# A minibinder against a BrnT family toxin, mutant by mutant

The surface covered by this binder lay on a BrnT family toxin from Cytophagales, where a pair of strands and their connecting turn sat beside a helix near the C terminus. It offered aromatic and aliphatic side chains interspersed with polar and charged ones. The binder was a 64-residue helical miniprotein.

Target sequence: MTEFQWDEGSIKHIIQDYPDRDNSISEVESVFADPYALIKFSRLGPDGEERFQAIGLSNRFRVCSVVYVIRNGQIRPISCWPSKAKIRNEYAQNVKQKQQASGDRD

Starting binder: QEEVERSYPPEDIARLRARYRRVLISAFGKGLPTDTESVAAEFEKQLSPSELTMLRRMKARKDN

In silico complex, binder last:
Amino acid sequence: MTEFQWDEGSIKHIIQDYPDRDNSISEVESVFADPYALIKFSRLGPDGEERFQAIGLSNRFRVCSVVYVIRNGQIRPISCWPSKAKIRNEYAQNVKQKQQASGDRD
Amino acid sequence: QEEVERSYPPEDIARLRARYRRVLISAFGKGLPTDTESVAAEFEKQLSPSELTMLRRMKARKDN
């Protein structure tokens, strides 16, 4: 079971501070429900906490990048944006590879 | 379960997402633009009027 950590700070940063991105809590969380989500190490944060990037197709049918940390077994999103061309192409390649590897799904 | 809200059937959403992925990989393999607007335009050409209505509601709805 995937659990998420949200507070006023993360909502402000992800949802409110970037209105042109048009993100919602539901969309951010939906990226992690994509069975083809690509997970990458991103970088260490300022306190040495490991940050990861999830790249997935959201419930609004756009490929999004979500940077997050794991805290107390929960996913804490840090940022979210519609993925740029290189990352979208990586996502597409990952889907193609996984479908070929499964062999029985189109 | 055609609505975007909690009553939407998960399998209908999953089917639309799977179709979108196929359009995205097709565009990628052909060297066509893979930006959200280009893929969405191609994806929407394949949808019935009821599927388009469902998609529009899903894209317009935001959690408050």
């Amino acid at each position: 079971m995937t659990e998420f950590q949200w507070d006023e700070g993360s909502i402000k940063h992800i949802i409110q501070d970037y209105p042109d991105r048009d993100n919602s809590i539901s969309e951010v969380e939906s990226v992690f429900a994509d069975p083809y989500a690509l997970i990458k190490f991103s970088r260490l944060g300022p306190d040495g906490e490991e940050r990861f990037q999830a790249i997935g197709l959201s419930n609004r049918f756009r490929v999004c990048s979500v940077v997050y940390v794991i805290r107390n077994g929960q996913i804490r999103p840090i940022s979210c944006w519609p993925s740029k061309a290189k990352i979208r192409n990586e996502y597409a390649q990952n889907v193609k590879q996984k479908q070929q590897a499964s062999g029985d799904r189109d | 379960q055609e609505e975007v809200e909690r009553s939407y059937p998960p399998e209908d959403i999953a089917r639309l997402r799977a179709r979108y992925r196929r359009v995205l990989i097709s565009a990628f393999g052909k060297g066509l633009p893979t930006d959200t607007e280009s893929v969405a335009a191609e994806f929407e050409k394949q949808l019935s009027p009821s599927e388009l209505t469902m998609l529009r509601r899903m894209k317009a709805r935001k959690d408050n």

All the structures and outcomes described here were predicted by computation, and none was checked at the bench. Each mutant was made from the best design so far and compared with it.

## 1. Leu24 to Asp

Changing Leu24 to Asp in the binder's second helix gave a poorer predicted binder, so leucine stayed. A hydrophobic side chain had become a charged one, but neither the starting design nor the mutant could be placed reliably on the target, and no contact could be blamed.

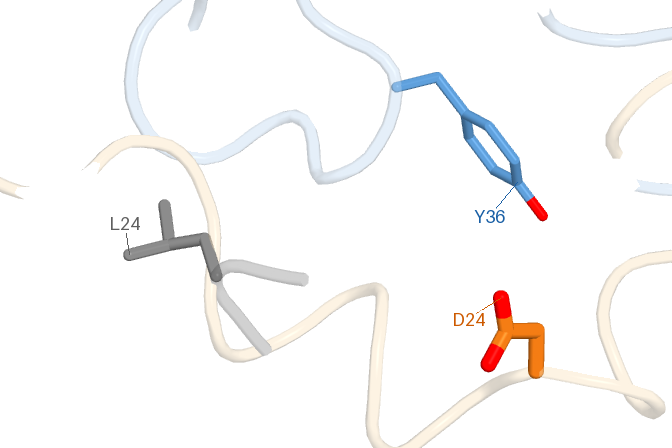
Leu24 to Asp near target Tyr36, with the old binder laid onto the new pose, the old side chain gray, the new one orange and the target residue blue. Only one of the repeated predictions is pictured each time, with dashes for its possible hydrogen bonds; the text goes by what most predictions agree on, which may be fewer bonds.

## 2. Lys62 to Leu

Lys62 to Leu, in the binder's C-terminal tail, left the modelled interaction about the same and was not kept. The binding mode was uncertain with either residue.

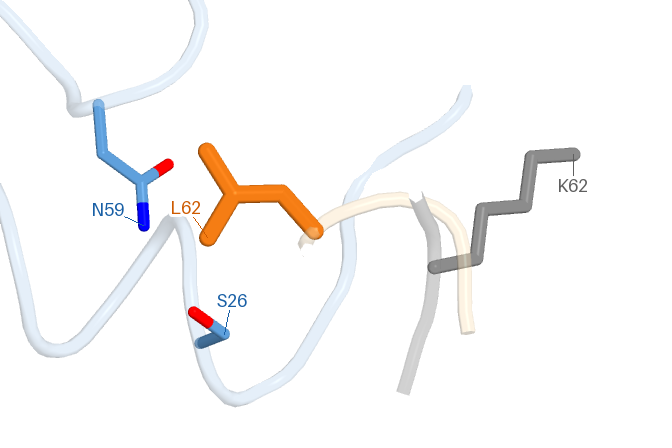
Lys62 to Leu near target Ser26 and Asn59, with the old binder superimposed on the new pose.

## 3. Asp63 to Met

The neighboring substitution, Asp63 to Met, made no appreciable difference to predicted binding. There was still no dependable placement to interpret, and the starting design remained the best design so far.

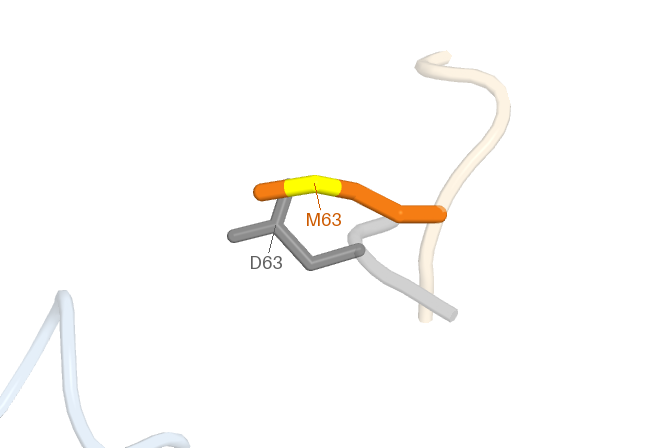
Asp63 to Met, with the old binder overlaid on the new pose and no target residue near enough to draw.

## 4. Leu55 to Phe

Leu55 to Phe, in the binder's fourth helix, was predicted to stabilize the complex greatly and was carried forward. The binder now adopted a well-defined position, with its new ring against target Phe61. Aromatic packing plausibly anchored it, although the earlier contacts of the leucine were too uncertain for comparison.

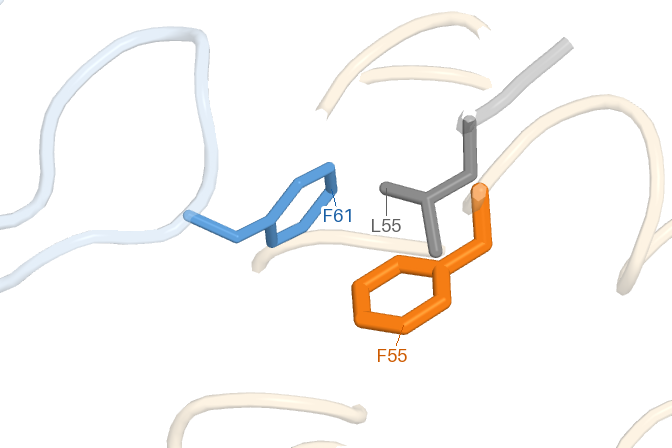
Leu55 to Phe beside target Phe61.

## 5. Leu24 to Val

With Leu24 to Val the modelled interaction got weaker, and the mutant was dropped. Leucine had rested against target Tyr91, whereas valine only grazed target Ala92. Elsewhere, binder Arg17 gained a hydrogen bond to the backbone of target Ser58, and binder Glu5 lost one to target Asn59. Together with the aspartate result, this suggested that position 24 needed a hydrophobic side chain with leucine's reach.

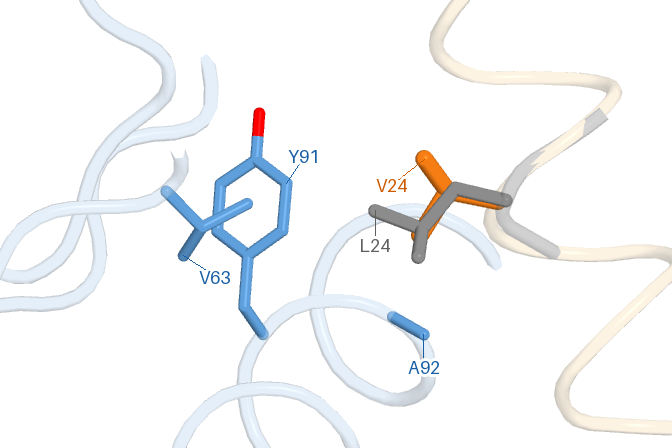
Leu24 to Val among target Val63, Tyr91 and Ala92.

## 6. Gly29 to Glu

Gly29 to Glu, in the second helix, produced a better predicted binder and joined Phe55 in the best design so far. Glycine had made no persistent contact, while glutamate lay along target Lys96 and formed a salt bridge with it. The Arg17 and Glu5 hydrogen bonds changed just as in the poorer Val24 mutant, making the new charge pair the likelier source of the gain.

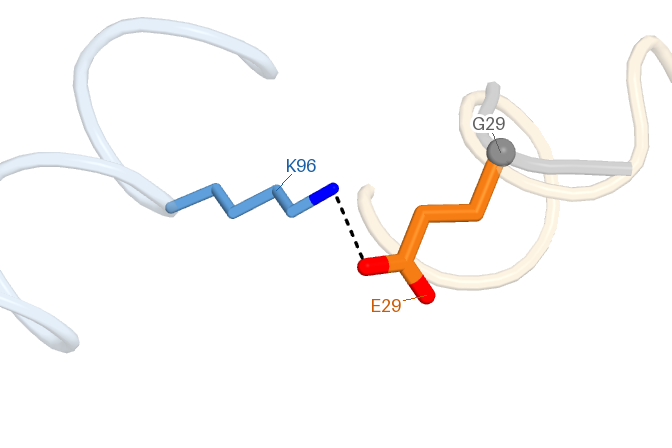
Gly29 to Glu next to target Lys96.

## 7. Thr36 to Val

Predicted binding hardly changed with Thr36 to Val in the third helix, and threonine was retained. It had only brushed target Phe61 and Arg62, while valine packed against Phe61. Binder Phe28 also reached target Lys96, but binder Arg17 lost its bond to the target's Ser58 backbone, so gains and losses may have cancelled.

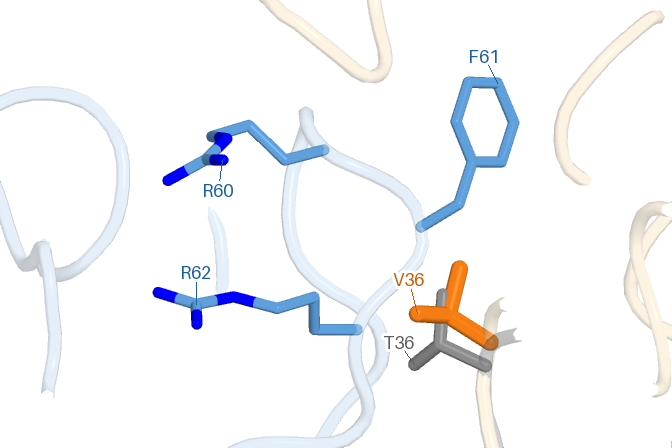
Thr36 to Val with target Arg60, Phe61 and Arg62.

## 8. Phe28 to Tyr

The Phe28 to Tyr mutant was expected to bind about as well as its parent and was set aside. From the second helix, either ring lay against target Asn89, Ala92 and Gln93. The added hydroxyl was apparently tolerated without contributing much.

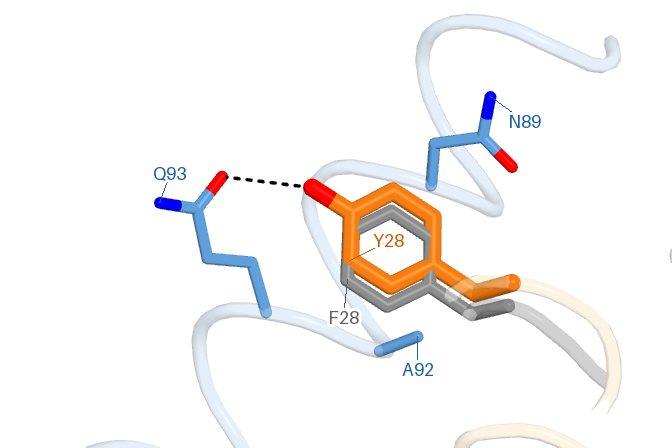
Phe28 to Tyr alongside target Asn89, Ala92 and Gln93.

## 9. Asp35 to Leu

Asp35 to Leu, in the loop before the third helix, was predicted to destabilize the complex and was discarded. Aspartate had made only glancing contact with target Arg88, and leucine packed against it. That packing may not have repaid the loss of a negative charge near the arginine, or of a residue well suited to starting a helix.

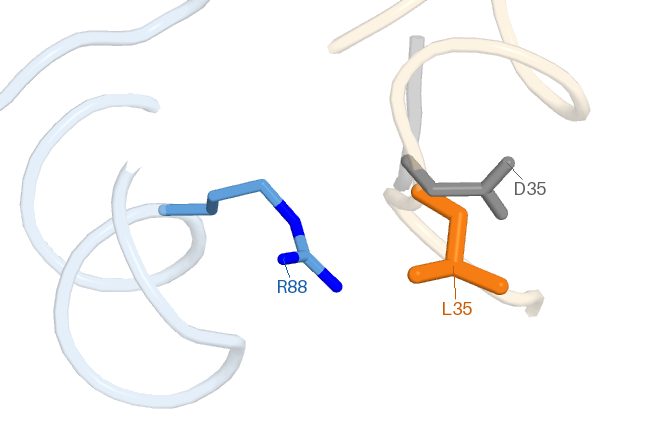
Asp35 to Leu beside target Arg88.

## 10. Asp35 to Phe

Asp35 to Phe gave a far poorer predicted binder, so aspartate again stayed. The ring also lay against target Arg88, but distant contacts shifted. Binder Arg17 moved its hydrogen bond from the backbone of target Ser58 to that of Ser30, binder Arg21 left target Leu57, and binder Met58 met target Asn59. Both replacements removed the carboxylate, and the bulkier one may also have disturbed how the binder sat.

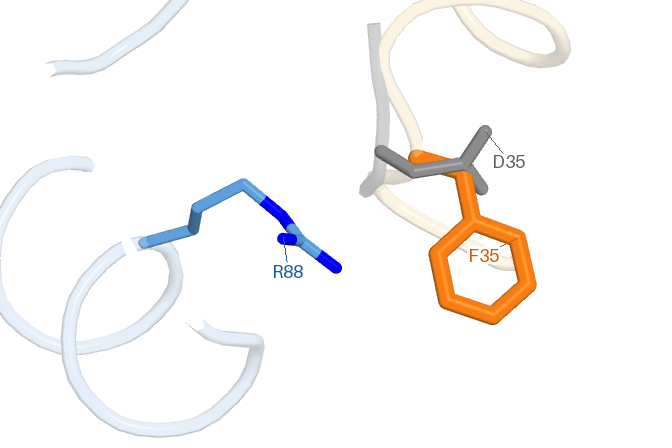
Asp35 to Phe beside target Arg88.

## 11. Tyr20 to Met

Tyr20 to Met, in the second helix, weakened the modelled interaction and was not adopted. Methionine preserved the packing against target Leu57 and Phe61 but lost tyrosine's hydrogen bond to the Phe61 backbone, a likely cause of the decline. Binder Arg21 also came off target Leu57. New contacts from binder Arg17 to the target's Ser30 backbone and from binder Thr36 to target Arg62 evidently did not compensate.

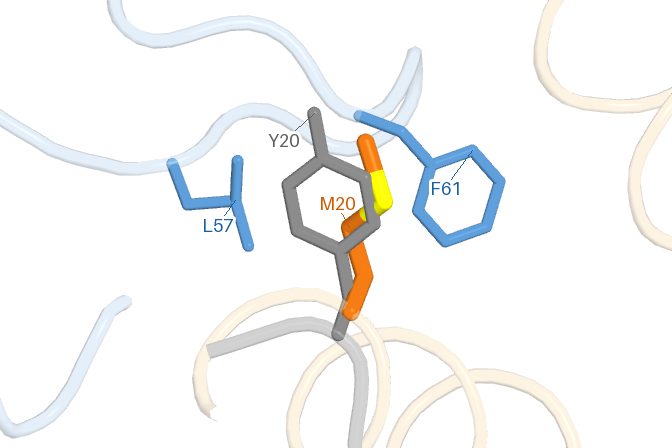
Tyr20 to Met with target Leu57 and Phe61.

## 12. Arg21 to Glu

The charge reversal Arg21 to Glu, in the second helix, left the predicted stability of the complex about level, and arginine remained. Glutamate still packed against target Tyr36, Leu57 and Val95, but it lost a hydrogen bond to target Tyr91 and put a like charge beside target Asp34, arginine's salt-bridge partner. Its neighbors may have made up the difference, since binder Arg17 took over the bridge to Asp34 and binder Leu24 gained contact with target Ala92.

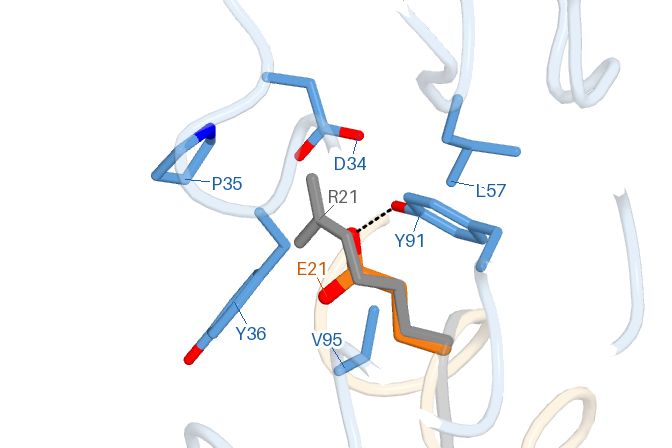
Arg21 to Glu among target Asp34, Pro35, Tyr36, Leu57, Tyr91 and Val95.

## 13. Asn64 to Gln

Asn64 to Gln, at the binder's C terminus, was essentially neutral for predicted binding and was left behind. Neither amide made lasting contact with the target.

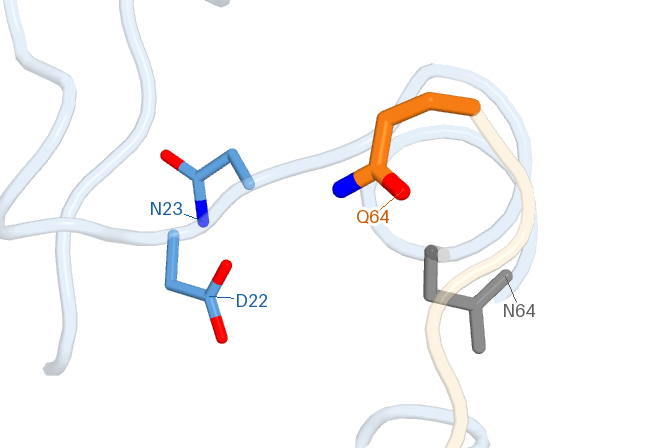
Asn64 to Gln near target Asp22 and Asn23, with the old binder superimposed on the new pose.

## 14. Ile25 to Tyr

Ile25 to Tyr, in the second helix, made neither a better nor a poorer predicted binder, and isoleucine was kept. Isoleucine had touched target Val95 and Lys96, while tyrosine held only Lys96. The contacts did not show why losing Val95 cost so little.

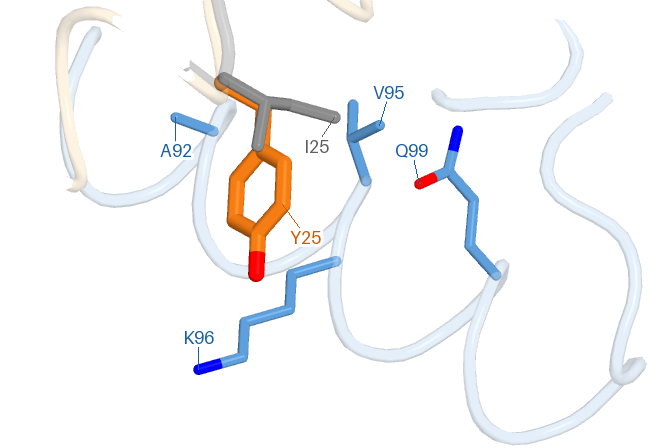
Ile25 to Tyr with target Ala92, Val95, Lys96 and Gln99.

## 15. Glu2 to Thr and Arg61 to Ala

Made together near opposite ends of the binder, Glu2 to Thr and Arg61 to Ala were predicted to stabilize the complex greatly, and both were carried forward. Glu2 had lacked a regular partner, and threonine lightly touched target Ser26 and Asn59. Position 61 only skimmed target Arg60 before and after. Elsewhere, binder Glu5 packed against target Asn59 and regained its hydrogen bond there, while binder Ile25 added contact with target Ala92.

Threonine may have helped the first helix settle, and alanine may have relieved repulsion from target Arg60. Neither substitution was tried alone, so the credit could not be divided.

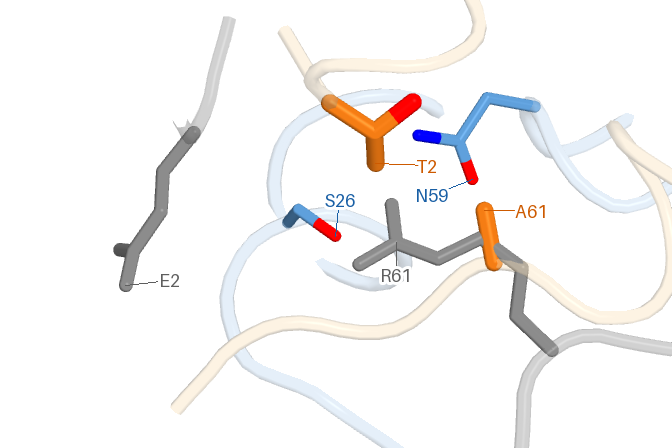
Glu2 to Thr and Arg61 to Ala, with target Ser26 and Asn59.

## 16. Leu16 to Trp

The Leu16 to Trp mutant was expected to be a much weaker binder and was rejected. Both side chains reached from the second helix to target Phe61. With tryptophan, however, binder Arg17 and Arg21 lost their packing against target Leu57, and Arg17 switched its hydrogen bond from the target's Ser58 backbone to that of Ser30. The large indole probably nudged the helix out of its close fit.

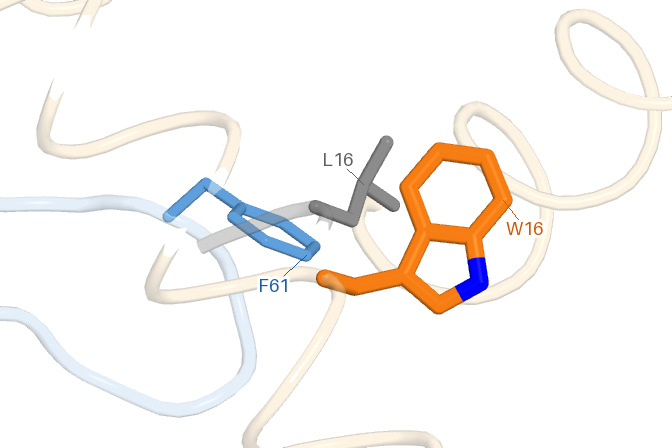
Leu16 to Trp beside target Phe61.

## What the target wants from a binder

The best design overall combined Leu55 to Phe, Gly29 to Glu, Glu2 to Thr and Arg61 to Ala. It was a far better predicted binder than the start, with a confidently modelled interface.

Final binder: QTEVERSYPPEDIARLRARYRRVLISAFEKGLPTDTESVAAEFEKQLSPSELTMFRRMKAAKDN

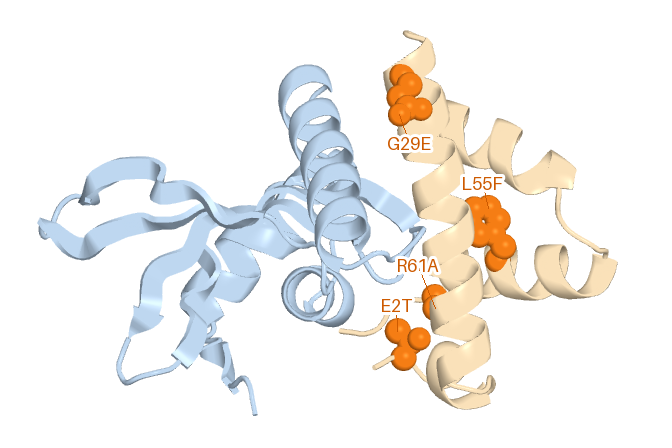
The whole final complex, with the target pale blue, the binder pale orange and the side chains that differ from the start as orange spheres.

The predictions favored a hydrophobic cluster around target Phe61, built from binder Leu16, Tyr20, Phe55 and Met58 and joined by Arg17 and Lys59. They preferred an aromatic ring at 55, moderate bulk at 16, and a side chain at 20 that could both pack and hydrogen-bond to the target backbone. Binder Arg17, Tyr20 and Arg21 also covered target Leu57.

Along the target's helix, the models favored binder Leu24 against Tyr91 and an acidic residue at 29 opposite Lys96. Binder Ile25 and Phe28 filled out this face, and each position tolerated tyrosine. Polar links completed the interface, from binder Glu5, Arg21, Thr34 and Lys62 to target Asn59, Asp34, Arg88 and Asp22, respectively. Near the binder's ends, Thr2 and Ala61 were favored as a pair.

The changes to avoid, by these predictions, were tryptophan at 16, methionine at 20, a shorter or acidic side chain at 24, and hydrophobic replacements for Asp35, even though these packed more closely against target Arg88.